The starting design is an antibody Fv directed at a YbjN domain-containing protein from Candidatus Thorarchaeota. It does not settle into any confidently predicted position on that target. All structures and binding effects described here are calculated, and none is measured.

Target sequence: MSKLDDIAALLDEIEIIYTREEAGLLMVWDTAQFDDLKVLILASPDENWIFITALFTKFSKIPQEEQHKLMYDMLVSSWKVNGVKFVITKDDYISVTAETNDTDLTGEELRTLIDNTVGACDVLATFTPGYGD

Starting design: VH: DVQLQESGPSLVKPSQTLSLTCSVTGDPDYYGPWSWIRKFPGNRLEYMGYVTVIGFPYYNPSLKSRISITRDTSKNQYYLDLNSVTTEDTATYYCANANDGYWGQGTLVTVSA VL: DIVLTQSPATLSVTPGNSVSLSCRASQSVKRFLHWYQQKSHESPRLLIKAASTRLSGIPSRFSGSGSGTDFTLSINSVETEDFGMYFCQQYYGQLLTFGGGTKLEIK

Backbone model:
């Protein structure tokens, strides 16, 4: 019984549609800013953490003159939005990520993490160059 | 289109480290793992490990003390290091993006004194 | 470890006939099973995803079925290019595993 199996059972309970991928659970959301927003749920290798994450373009593809403002807006947004980080991954992706090591996670708590992550993706789109054509 | 290609030595001595590089061309629309898989003589396939889109490695427990899978996204490359090899590590090594079904051509590595 | 047992090990068939290849898991993997084809001197080719989903470009004569522990790959009217090795692979567990393979050969 894997951590992702436990999370999948919670998604079934709260009636969120997902697809099992080889390394995670994939959700697709239509939002105010996105058609078909991909949000992935992953477990850490030691099974102690889950991550709810969306990846966007590489930070290095943002025009240099816009990078400072983007980083500032991401940091401020991480403070303002509950339970979610706006980050640049070690692989240079702009990302929105929620995480928890809660061993007694409920379906309601999982829904809150997902809603916060999806909502933060819309926030990211409002200040990131090249989004919201 | 995405293409993967393995590179590295074809002959490695016992007790040394086997180091392979997977070079990726194209721009995959990717949410699946980047994997190393090997095929032994006799057609047995073994999943060695993978790294997720957020950089988490997962290793086959039989290899856990010897294996490292890493990425350098600035070069579009990912790497296999397998320490302390023996003749039982002789195999054809593949890199793969399993979610999209992309595989490299494979590289035969022989471990021999 | 989730063990996948493929049968038969070798299957001889005359082109035009239909075949079924079996993959049995040591525990339920739900529908999280892939089918691969590998011809001599080629890399594995993903045919069927998630037990039954045929990938784009895969001929309609290939189909997959099953869930839980018992899975079948069917090839209707085998063609000469279909000969080679077939592997199942599960991704239900964290440790991804392959079956031992079925060799599909002429005659």
């Amino acid at each position: 019984m894997s951590k992702l199996d436990d999370i999948a059972a919670l998604l079934d309970e709260i009636e969120i549609i997902y697809t099992r991928e080889e390394a995670g659970l994939l959700m697709v959301w239509d939002t105010a800013q996105f058609d078909d927003l991909k949000v992935l749920i992953l477990a850490s290798p030691d099974e102690n953490w889950i991550f709810i994450t969306a990846l966007f373009t590489k930070f290095s593809k943002i025009p240099q003159e816009e990078q400072h403002k983007l980083m500032y807006d991401m940091l401020v947004s991480s403070w303002k939005v509950n339970g979610v980080k706006f980050v640049i991954t070690k692989d240079d992706y702009i990302s929105v990520t929620a995480e928890t090591n809660d061993t007694d996670l409920t379906g309601e708590e999982l829904r809150t993490l997902i809603d916060n992550t999806v909502g933060a993706c819309d926030v990211l789109a409002t200040f990131t160059p090249g989004y919201g054509d | 289109d995405v293409q993967l290609q393995e590179s590295g030595p074809s002959l490695v001595k016992p007790s040394q480290t086997l180091s392979l590089t997977c070079s990726v061309t194209g721009d995959p629309d990717y949410y699946g793992p980047w994997s190393w898989i090997r095929k032994f003589p006799g057609n047995r396939l073994e999943y060695m490990g993978y790294v997720t889109v957020i950089g988490f490695p997962y290793y086959n427990p039989s290899l856990k003390s010897r294996i490292s899978i890493t990425r350098d996204t600035s070069k579009n490359q990912y790497y296999l290091d397998l320490n302390s090899v023996t003749t039982e590590d002789t195999a054809t090594y593949y890199c793969a993006n399993a979610n999209d079904g992309y595989w490299g051509q494979g590289t035969l590595v022989t471990v021999s004194a | 470890d989730i063990v996948l047992t493929q049968s038969p090990a070798t299957l001889s068939v005359t082109p035009g006939n239909s075949v079924s290849l079996s993959c049995r898991a040591s525990q339920s993997v739900k529908r999280f099973l892939h089918w691969y084809q590998q011809k001599s001197h080629e890399s594995p080719r993903l045919l069927i995803k998630a037990a039954s989903t045929r990938l784009s470009g895969i001929p309609s004569r290939f189909s997959g079925s099953g869930s839980g522990t018992d899975f079948t790959l069917s090839i209707n009217s085998v063609e000469t290019e279909d000969f080679g090795m077939y592997f199942c692979q599960q991704y239900y567990g964290q440790l991804l595993t392959f079956g031992g393979g079925t060799k599909l050969e002429i005659k």

Residues are numbered sequentially along each chain. Each step mutates the parent, meaning the best design so far, and is compared with it.

## Step 1: CDR-H2 and CDR-L1

Heavy-chain F56S, combined with light-chain F32Y and H34Q, ranks worse than the starting design. The mutations remove an aromatic ring from CDR-H2 and alter hydrogen-bonding groups in CDR-L1. Neither design has a reliable pose, so contacts cannot explain the result.

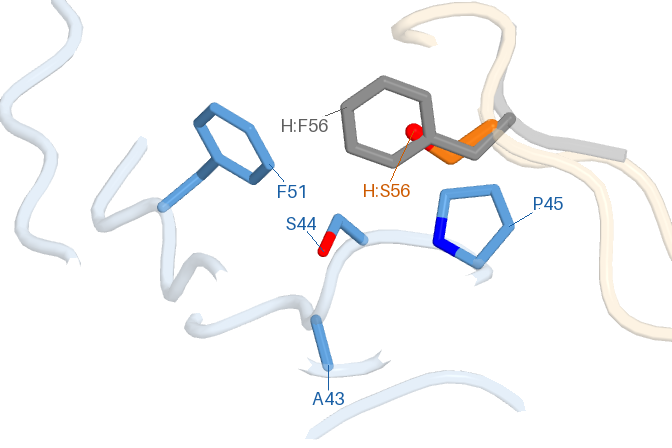
Heavy-chain F56S is shown with target A43, S44, P45 and F51, with the old side chain in gray, the new one in orange and target residues in blue. In every panel, a dashed line is a polar contact in that particular model; the text goes by what most predictions agree on, which may be fewer bonds.

## Step 2: CDR-H1 and CDR-H2

The calculation disfavors heavy-chain Y31N, P33F and T52S together. CDR-H1 loses one aromatic ring and gains another in place of a rigid proline, while position 52 loses a methyl group. Placement on the target remains uncertain.

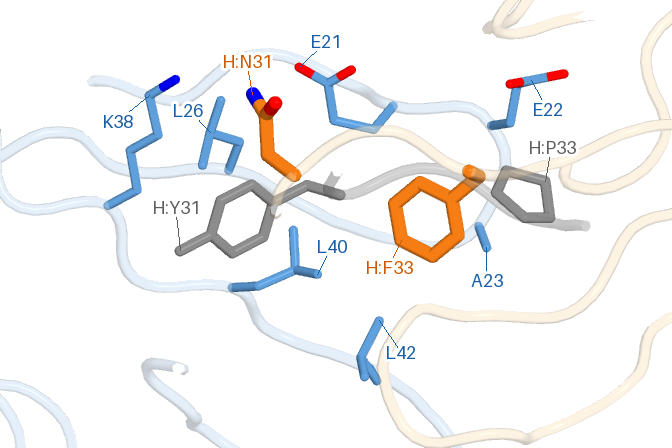
Heavy-chain Y31N and P33F are shown with target E21, E22, A23, K38, L40 and L42.

## Step 3: Heavy-chain 58

Heavy-chain Y58E is predicted to be damaging. A carboxylate replaces a CDR-H2 aromatic ring, which may suit this acidic target poorly, but there is no dependable pose to support that reading.

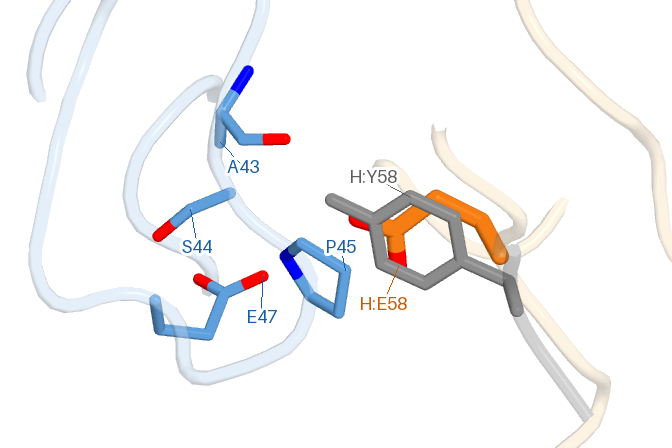
Heavy-chain Y58E is shown with target A43, S44, P45 and E47.

## Step 4: Heavy-chain 54

With heavy-chain I54V, the design ranks worse. This CDR-H2 side chain stays hydrophobic but is one carbon smaller. The binding mode is still unresolved, and the starting design remains the parent.

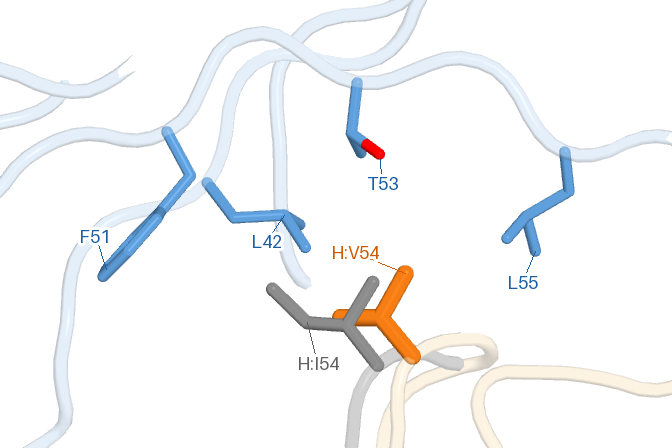
Heavy-chain I54V is shown with target L42, F51, T53 and L55.

## Step 5: CDR-H2, CDR-L2 and CDR-L3

Heavy-chain F56D with light-chain L55M and G93N is disfavored, again without a trustworthy pose. Both sets that make heavy-chain 56 small and polar have fared poorly, although each includes other mutations.

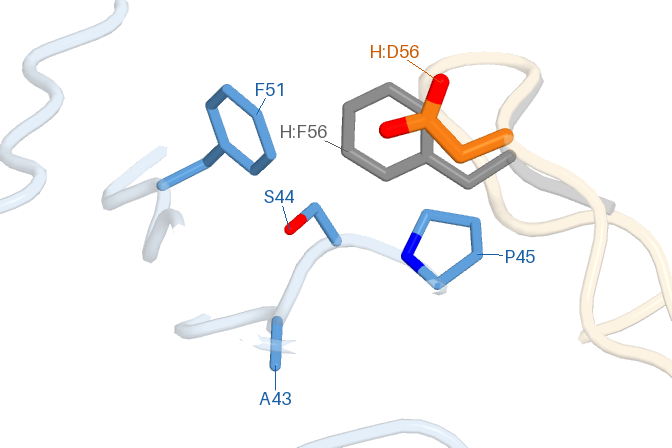
Heavy-chain F56D is shown with target A43, S44, P45 and F51.

## Step 6: Heavy-chain 30

Heavy-chain Y30P ranks far better and becomes the parent. The Fv now has a confident pose, with the new CDR-H1 proline resting against L55 and Y93 on the target's strands. Proline offers a compact nonpolar surface and restricts the backbone, so it plausibly holds the loop in a shape that fits there.

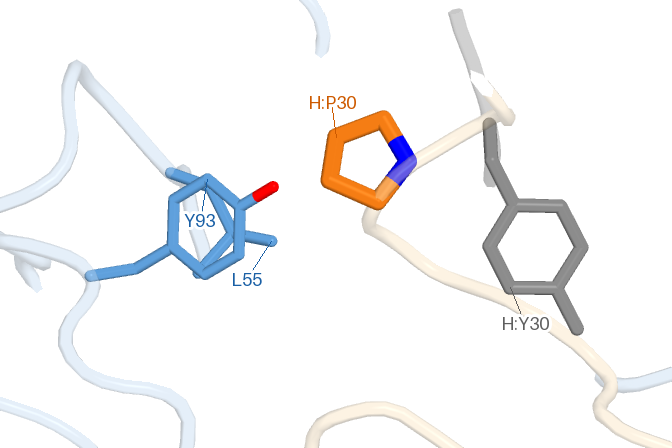
Heavy-chain Y30P is shown with target L55 and Y93.

## Step 7: Heavy-chain 54

The calculation disfavors heavy-chain I54L. Both isomers pack against target L42 and F51, but the surroundings shift. Heavy-chain Y31 loses target A54, heavy-chain T52 loses target L42 and light-chain Q94 loses target P45, while light-chain L96 gains target E22. The different branching may fit less well among this parent's neighboring side chains.

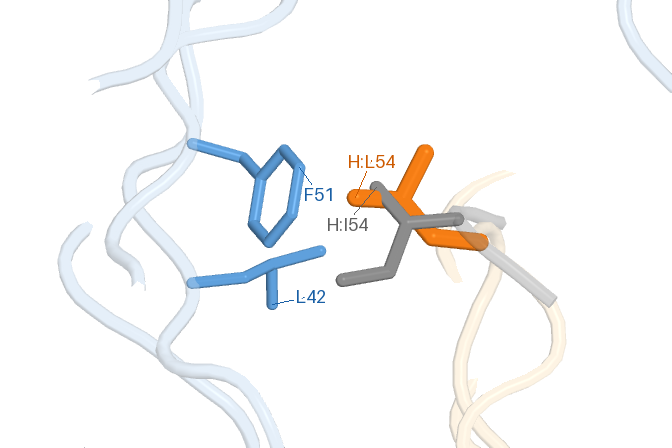
Heavy-chain I54L is shown with target L42 and F51.

## Step 8: CDR-H2, CDR-H3 and CDR-L1

Heavy-chain V53L and A98L with light-chain F32Y are predicted to be damaging. Heavy-chain L53 extends the valine's contact with target L55 to L42 and T53, and heavy-chain L98 presses on target E22, which alanine only grazed. Light-chain 32 stays against target R20.

However, heavy-chain T52 leaves target L42, and the backbone of light-chain Y91 loses its hydrogen bond to target R20. The added bulk may displace useful contacts, though no single mutation can be blamed.

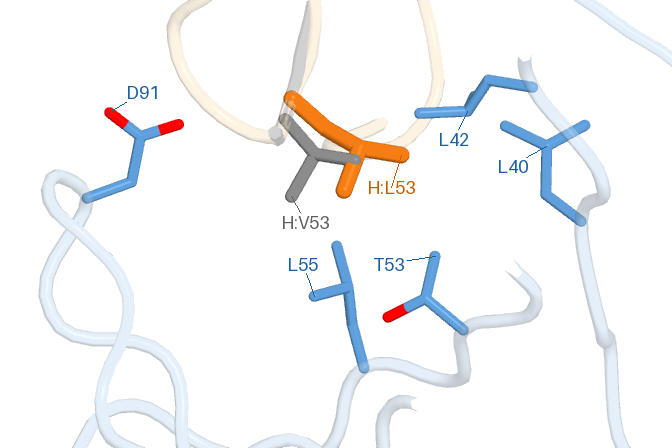
Heavy-chain V53L is shown with target L40, L42, T53 and L55.

## Step 9: CDR-H2, CDR-L1 and CDR-L3

Heavy-chain T52D with light-chain F32Y and L95P is favored, and all three are carried forward. Heavy-chain 52 still lies against target L42, light-chain 32 still lies against target R20, and light-chain 95 has no persistent target contact in either form.

Elsewhere, heavy-chain Y50 gains packing on target A23 and light-chain L96 on target E22. Light-chain H34 loses its hydrogen bond to target E22, and light-chain Q94 lets go of target S44 and P45. The proline may reshape CDR-L3, but this exchange of contacts does not clearly explain the gain.

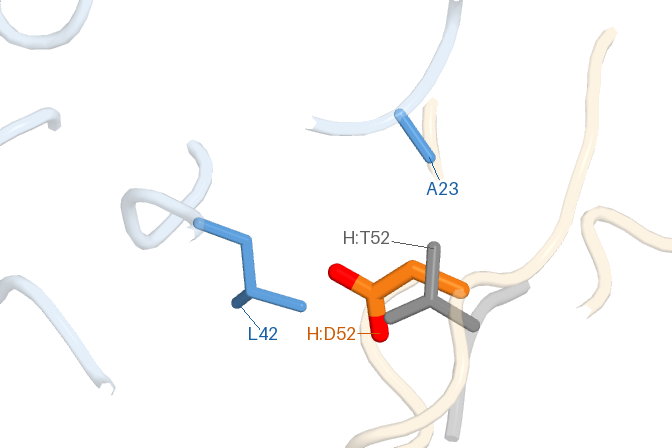
Heavy-chain T52D is shown with target A23 and L42.

## Step 10: CDR-H1, CDR-L1 and CDR-L3

The combination of heavy-chain P33S with light-chain Y32F and Y92L ranks worse. The serine only brushes target A23, where proline packed. Light-chain L92 keeps the backbone hydrogen bond to target R20 but loses the tyrosine's packing and hydrogen bond with target D5. The reversion at light-chain 32 preserves contact with target R20.

Heavy-chain N99 also loses packing on target E21, and light-chain Y91 its bond to target R20. A looser hold on this loop may outweigh new contacts with target L40 and D91.

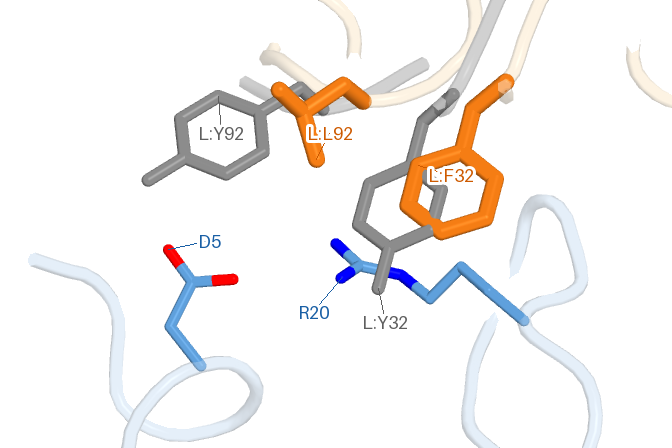
Light-chain Y92L and Y32F are shown with target D5 and R20.

## Step 11: Heavy-chain 52, 53 and 55

Heavy-chain D52N, V53I and G55S are disfavored by the calculation. The isoleucine adds target L40, L42 and T53 to the existing contact with L55. The asparagine, however, nearly leaves target L42, and the serine only skims target K90 and D91. Heavy-chain I54 loses target T53, and light-chain Y91 its bond to target R20. As in step 8, wider reach from position 53 does not guarantee a better design.

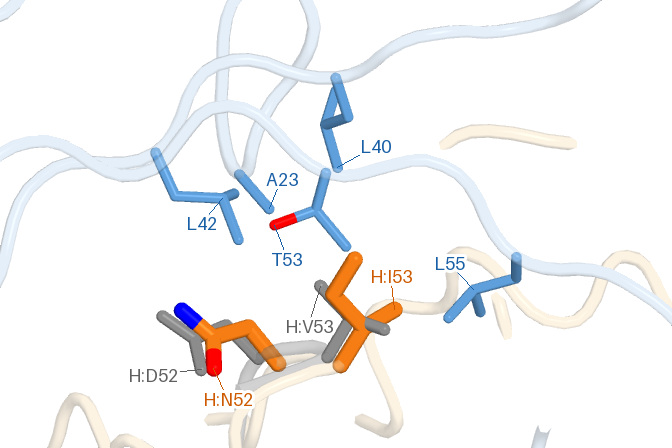
Heavy-chain V53I and D52N are shown with target A23, L40, L42, T53 and L55.

## Step 12: The heavy-chain CDRs

Heavy-chain D29R, D52V and N99R together rank far worse. Reversing the charge at position 29 removes a salt bridge to target K38, and the valine packs on target A23 instead of L42. Heavy-chain R99 forms a salt bridge with target E21, replacing the asparagine's hydrogen bond, but loses contact with target E22.

Heavy-chain Y31 also loses packing on target K38, and heavy-chain Y47 its hydrogen bond to target E22. The new charge pair apparently cannot offset these losses.

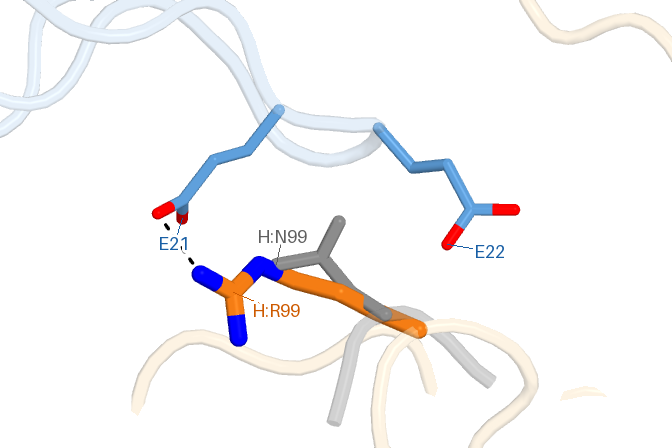
Heavy-chain N99R is shown with target E21 and E22.

## Step 13: Heavy-chain 30, 56 and 58

Heavy-chain P30I, F56S and Y58I are predicted to be severely damaging. Heavy-chain I30 still touches target L55 and Y93 but lacks proline's backbone restraint. Heavy-chain F56 covered target L42, S44, P45 and F51, whereas serine reaches only P45. Heavy-chain I58 keeps target P45 but has no hydroxyl to bond with the backbone of target A43. Lost aromatic coverage and a more flexible CDR-H1 are both plausible causes.

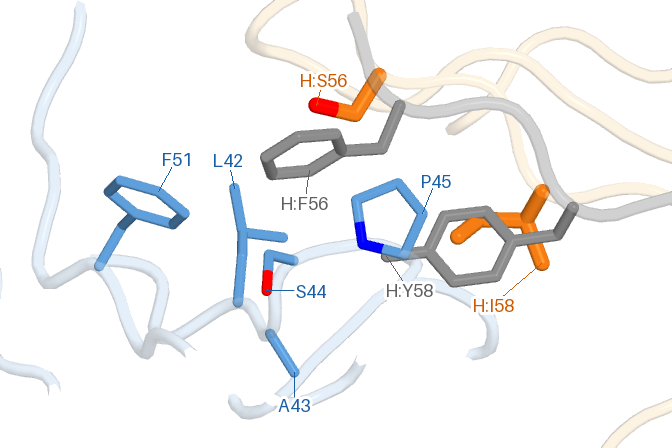
Heavy-chain F56S and Y58I are shown with target L42, A43, S44, P45 and F51.

## Step 14: Heavy-chain 50

On its own, heavy-chain Y50R ranks worse. The CDR-H2 tyrosine hydrogen-bonded to the backbone of target E22 and packed on target A23, while arginine only packs on E22. That glutamate gains a hydrogen bond from heavy-chain S35 and packing from heavy-chain Y47 and A98. In exchange, heavy-chain D52 loses target L42 and heavy-chain N99 loses target E21. A positive charge beside glutamate is evidently not enough in this parent.

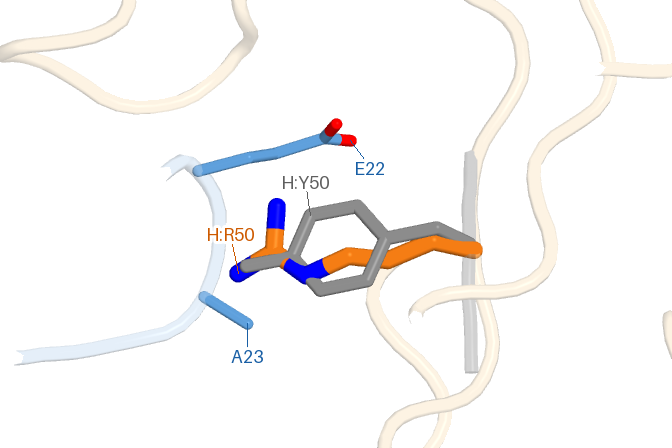
Heavy-chain Y50R is shown with target E22 and A23.

## Step 15: Heavy-chain 50, 53 and 54

Heavy-chain Y50R, V53L and I54L are predicted to be advantageous together, and this design becomes the parent. Here arginine retains the tyrosine's hydrogen bond to the target E22 backbone and its packing on target A23. Target E22 also gains packing from the arginine and from heavy-chain P33 and Y47, plus a hydrogen bond from heavy-chain S35.

Position 53 moves from target L55 to L42 and T53, while position 54 gives up target T53 and keeps L42 and F51. Heavy-chain Y58 loses target A43 and P45, and light-chain K30 its salt bridge to target D5.

Each mutation appeared earlier in a design that ranked worse. The comparison with step 14 suggests that the leucines, jointly or singly, seat CDR-H2 in a way that accommodates the arginine.

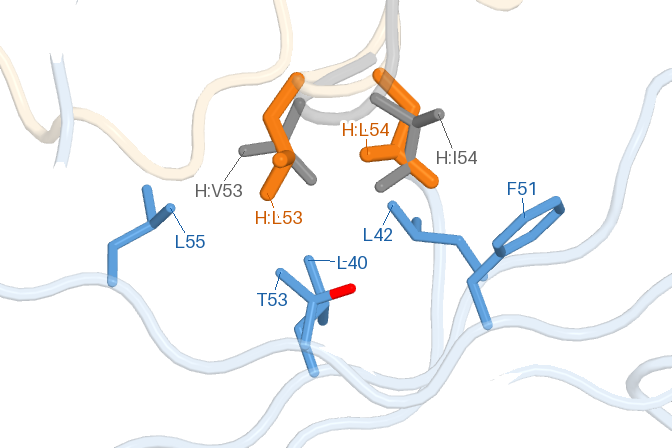
Heavy-chain V53L and I54L are shown with target L40, L42, F51, T53 and L55.

## Step 16: Light-chain 92

The calculation disfavors light-chain Y92S. The CDR-L3 tyrosine packed on target R20 and bonded to it through its backbone, whereas serine makes only marginal contact. Light-chain Y91 picks up a backbone bond to target R20, but heavy-chain R50 and light-chain Q94 lose theirs to the target E22 backbone, and heavy-chain F56 leaves target A43. The aromatic ring probably helps position this target loop for its other partners.

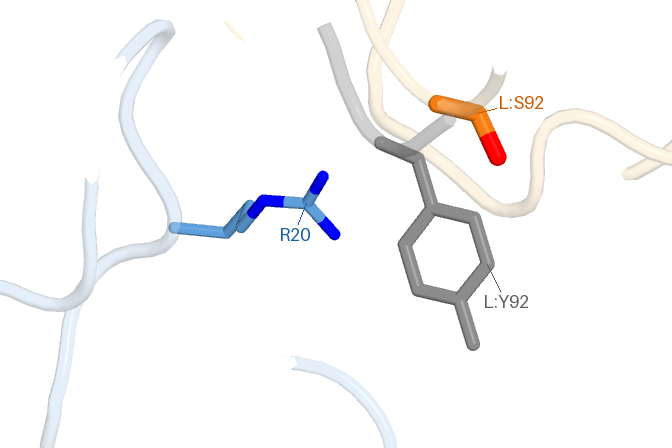
Light-chain Y92S is shown with target R20.

## Step 17: Heavy-chain 29, 50 and 54

With heavy-chain D29Q, R50P and L54N, the design ranks far worse. Neutral glutamine cannot keep the salt bridge to target K38. Proline touches target A23 but loses the arginine's packing and hydrogen bond at target E22, and heavy-chain S35 loses its bond there too. Polar asparagine keeps target L42 but leaves F51.

Heavy-chain L53 gains target L40, and heavy-chain Y58 regains its bond to target A43. These gains seem too small to compensate for weakening several parts of the interface at once.

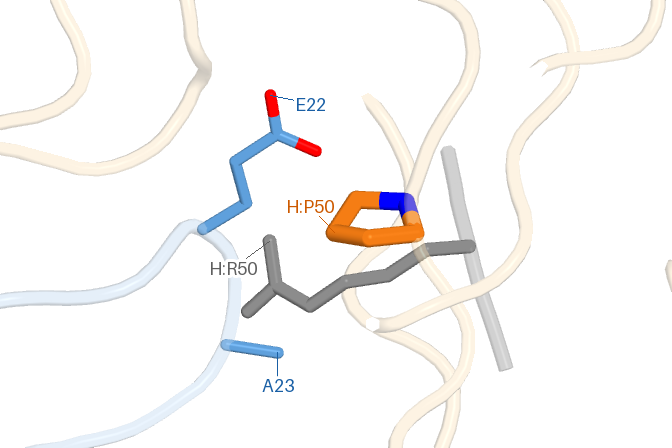
Heavy-chain R50P is shown with target E22 and A23.

## What the target wants from a binder

The best design comes from step 15. It carries heavy-chain Y30P, Y50R, T52D, V53L and I54L with light-chain F32Y and L95P, ranks far better than the start, and has a confidently predicted interface.

Final design: VH: DVQLQESGPSLVKPSQTLSLTCSVTGDPDPYGPWSWIRKFPGNRLEYMGRVDLLGFPYYNPSLKSRISITRDTSKNQYYLDLNSVTTEDTATYYCANANDGYWGQGTLVTVSA VL: DIVLTQSPATLSVTPGNSVSLSCRASQSVKRYLHWYQQKSHESPRLLIKAASTRLSGIPSRFSGSGSGTDFTLSINSVETEDFGMYFCQQYYGQPLTFGGGTKLEIK

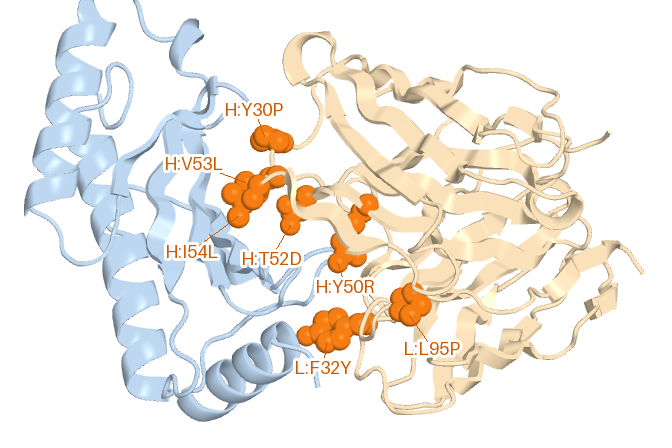
The whole final complex is shown with the target in pale blue, the binder in pale orange and side chains that differ from the start as orange spheres.

On the target's strands, the predictions favor nonpolar coverage. Proline at heavy-chain 30, the only mutation to help on its own, sits on target L55 and Y93. Heavy-chain Y31 packs on target K38, L40, A54 and L55 and bonds to the strand backbone. Heavy-chain L53 and L54 cover target L42, T53 and F51, and aromatic heavy-chain F56 spans target A43 to P45 and F51.

At the target's R20 to A23 loop, the predictions favor hydrogen bonds supported by packing. Heavy-chain S35, Y47 and R50 and light-chain Q94 bond to target E22, with heavy-chain P33 and light-chain L96 alongside. Light-chain Y32, Y91 and Y92 surround target R20 with aromatic rings. Complementary charges complete the modelled interface: heavy-chain D29 with target K38, heavy-chain R71 with target D91, and light-chain K30 with target D12.

The calculations argue against serine at light-chain 92, and against introducing heavy-chain R50 or L54 alone. They also disfavor designs that remove the charge at heavy-chain 29 or put small or polar residues at heavy-chain 54 or 56, although most of that evidence comes from combined mutations. Added bulk or charge is favored only when the neighboring side chains can accommodate it.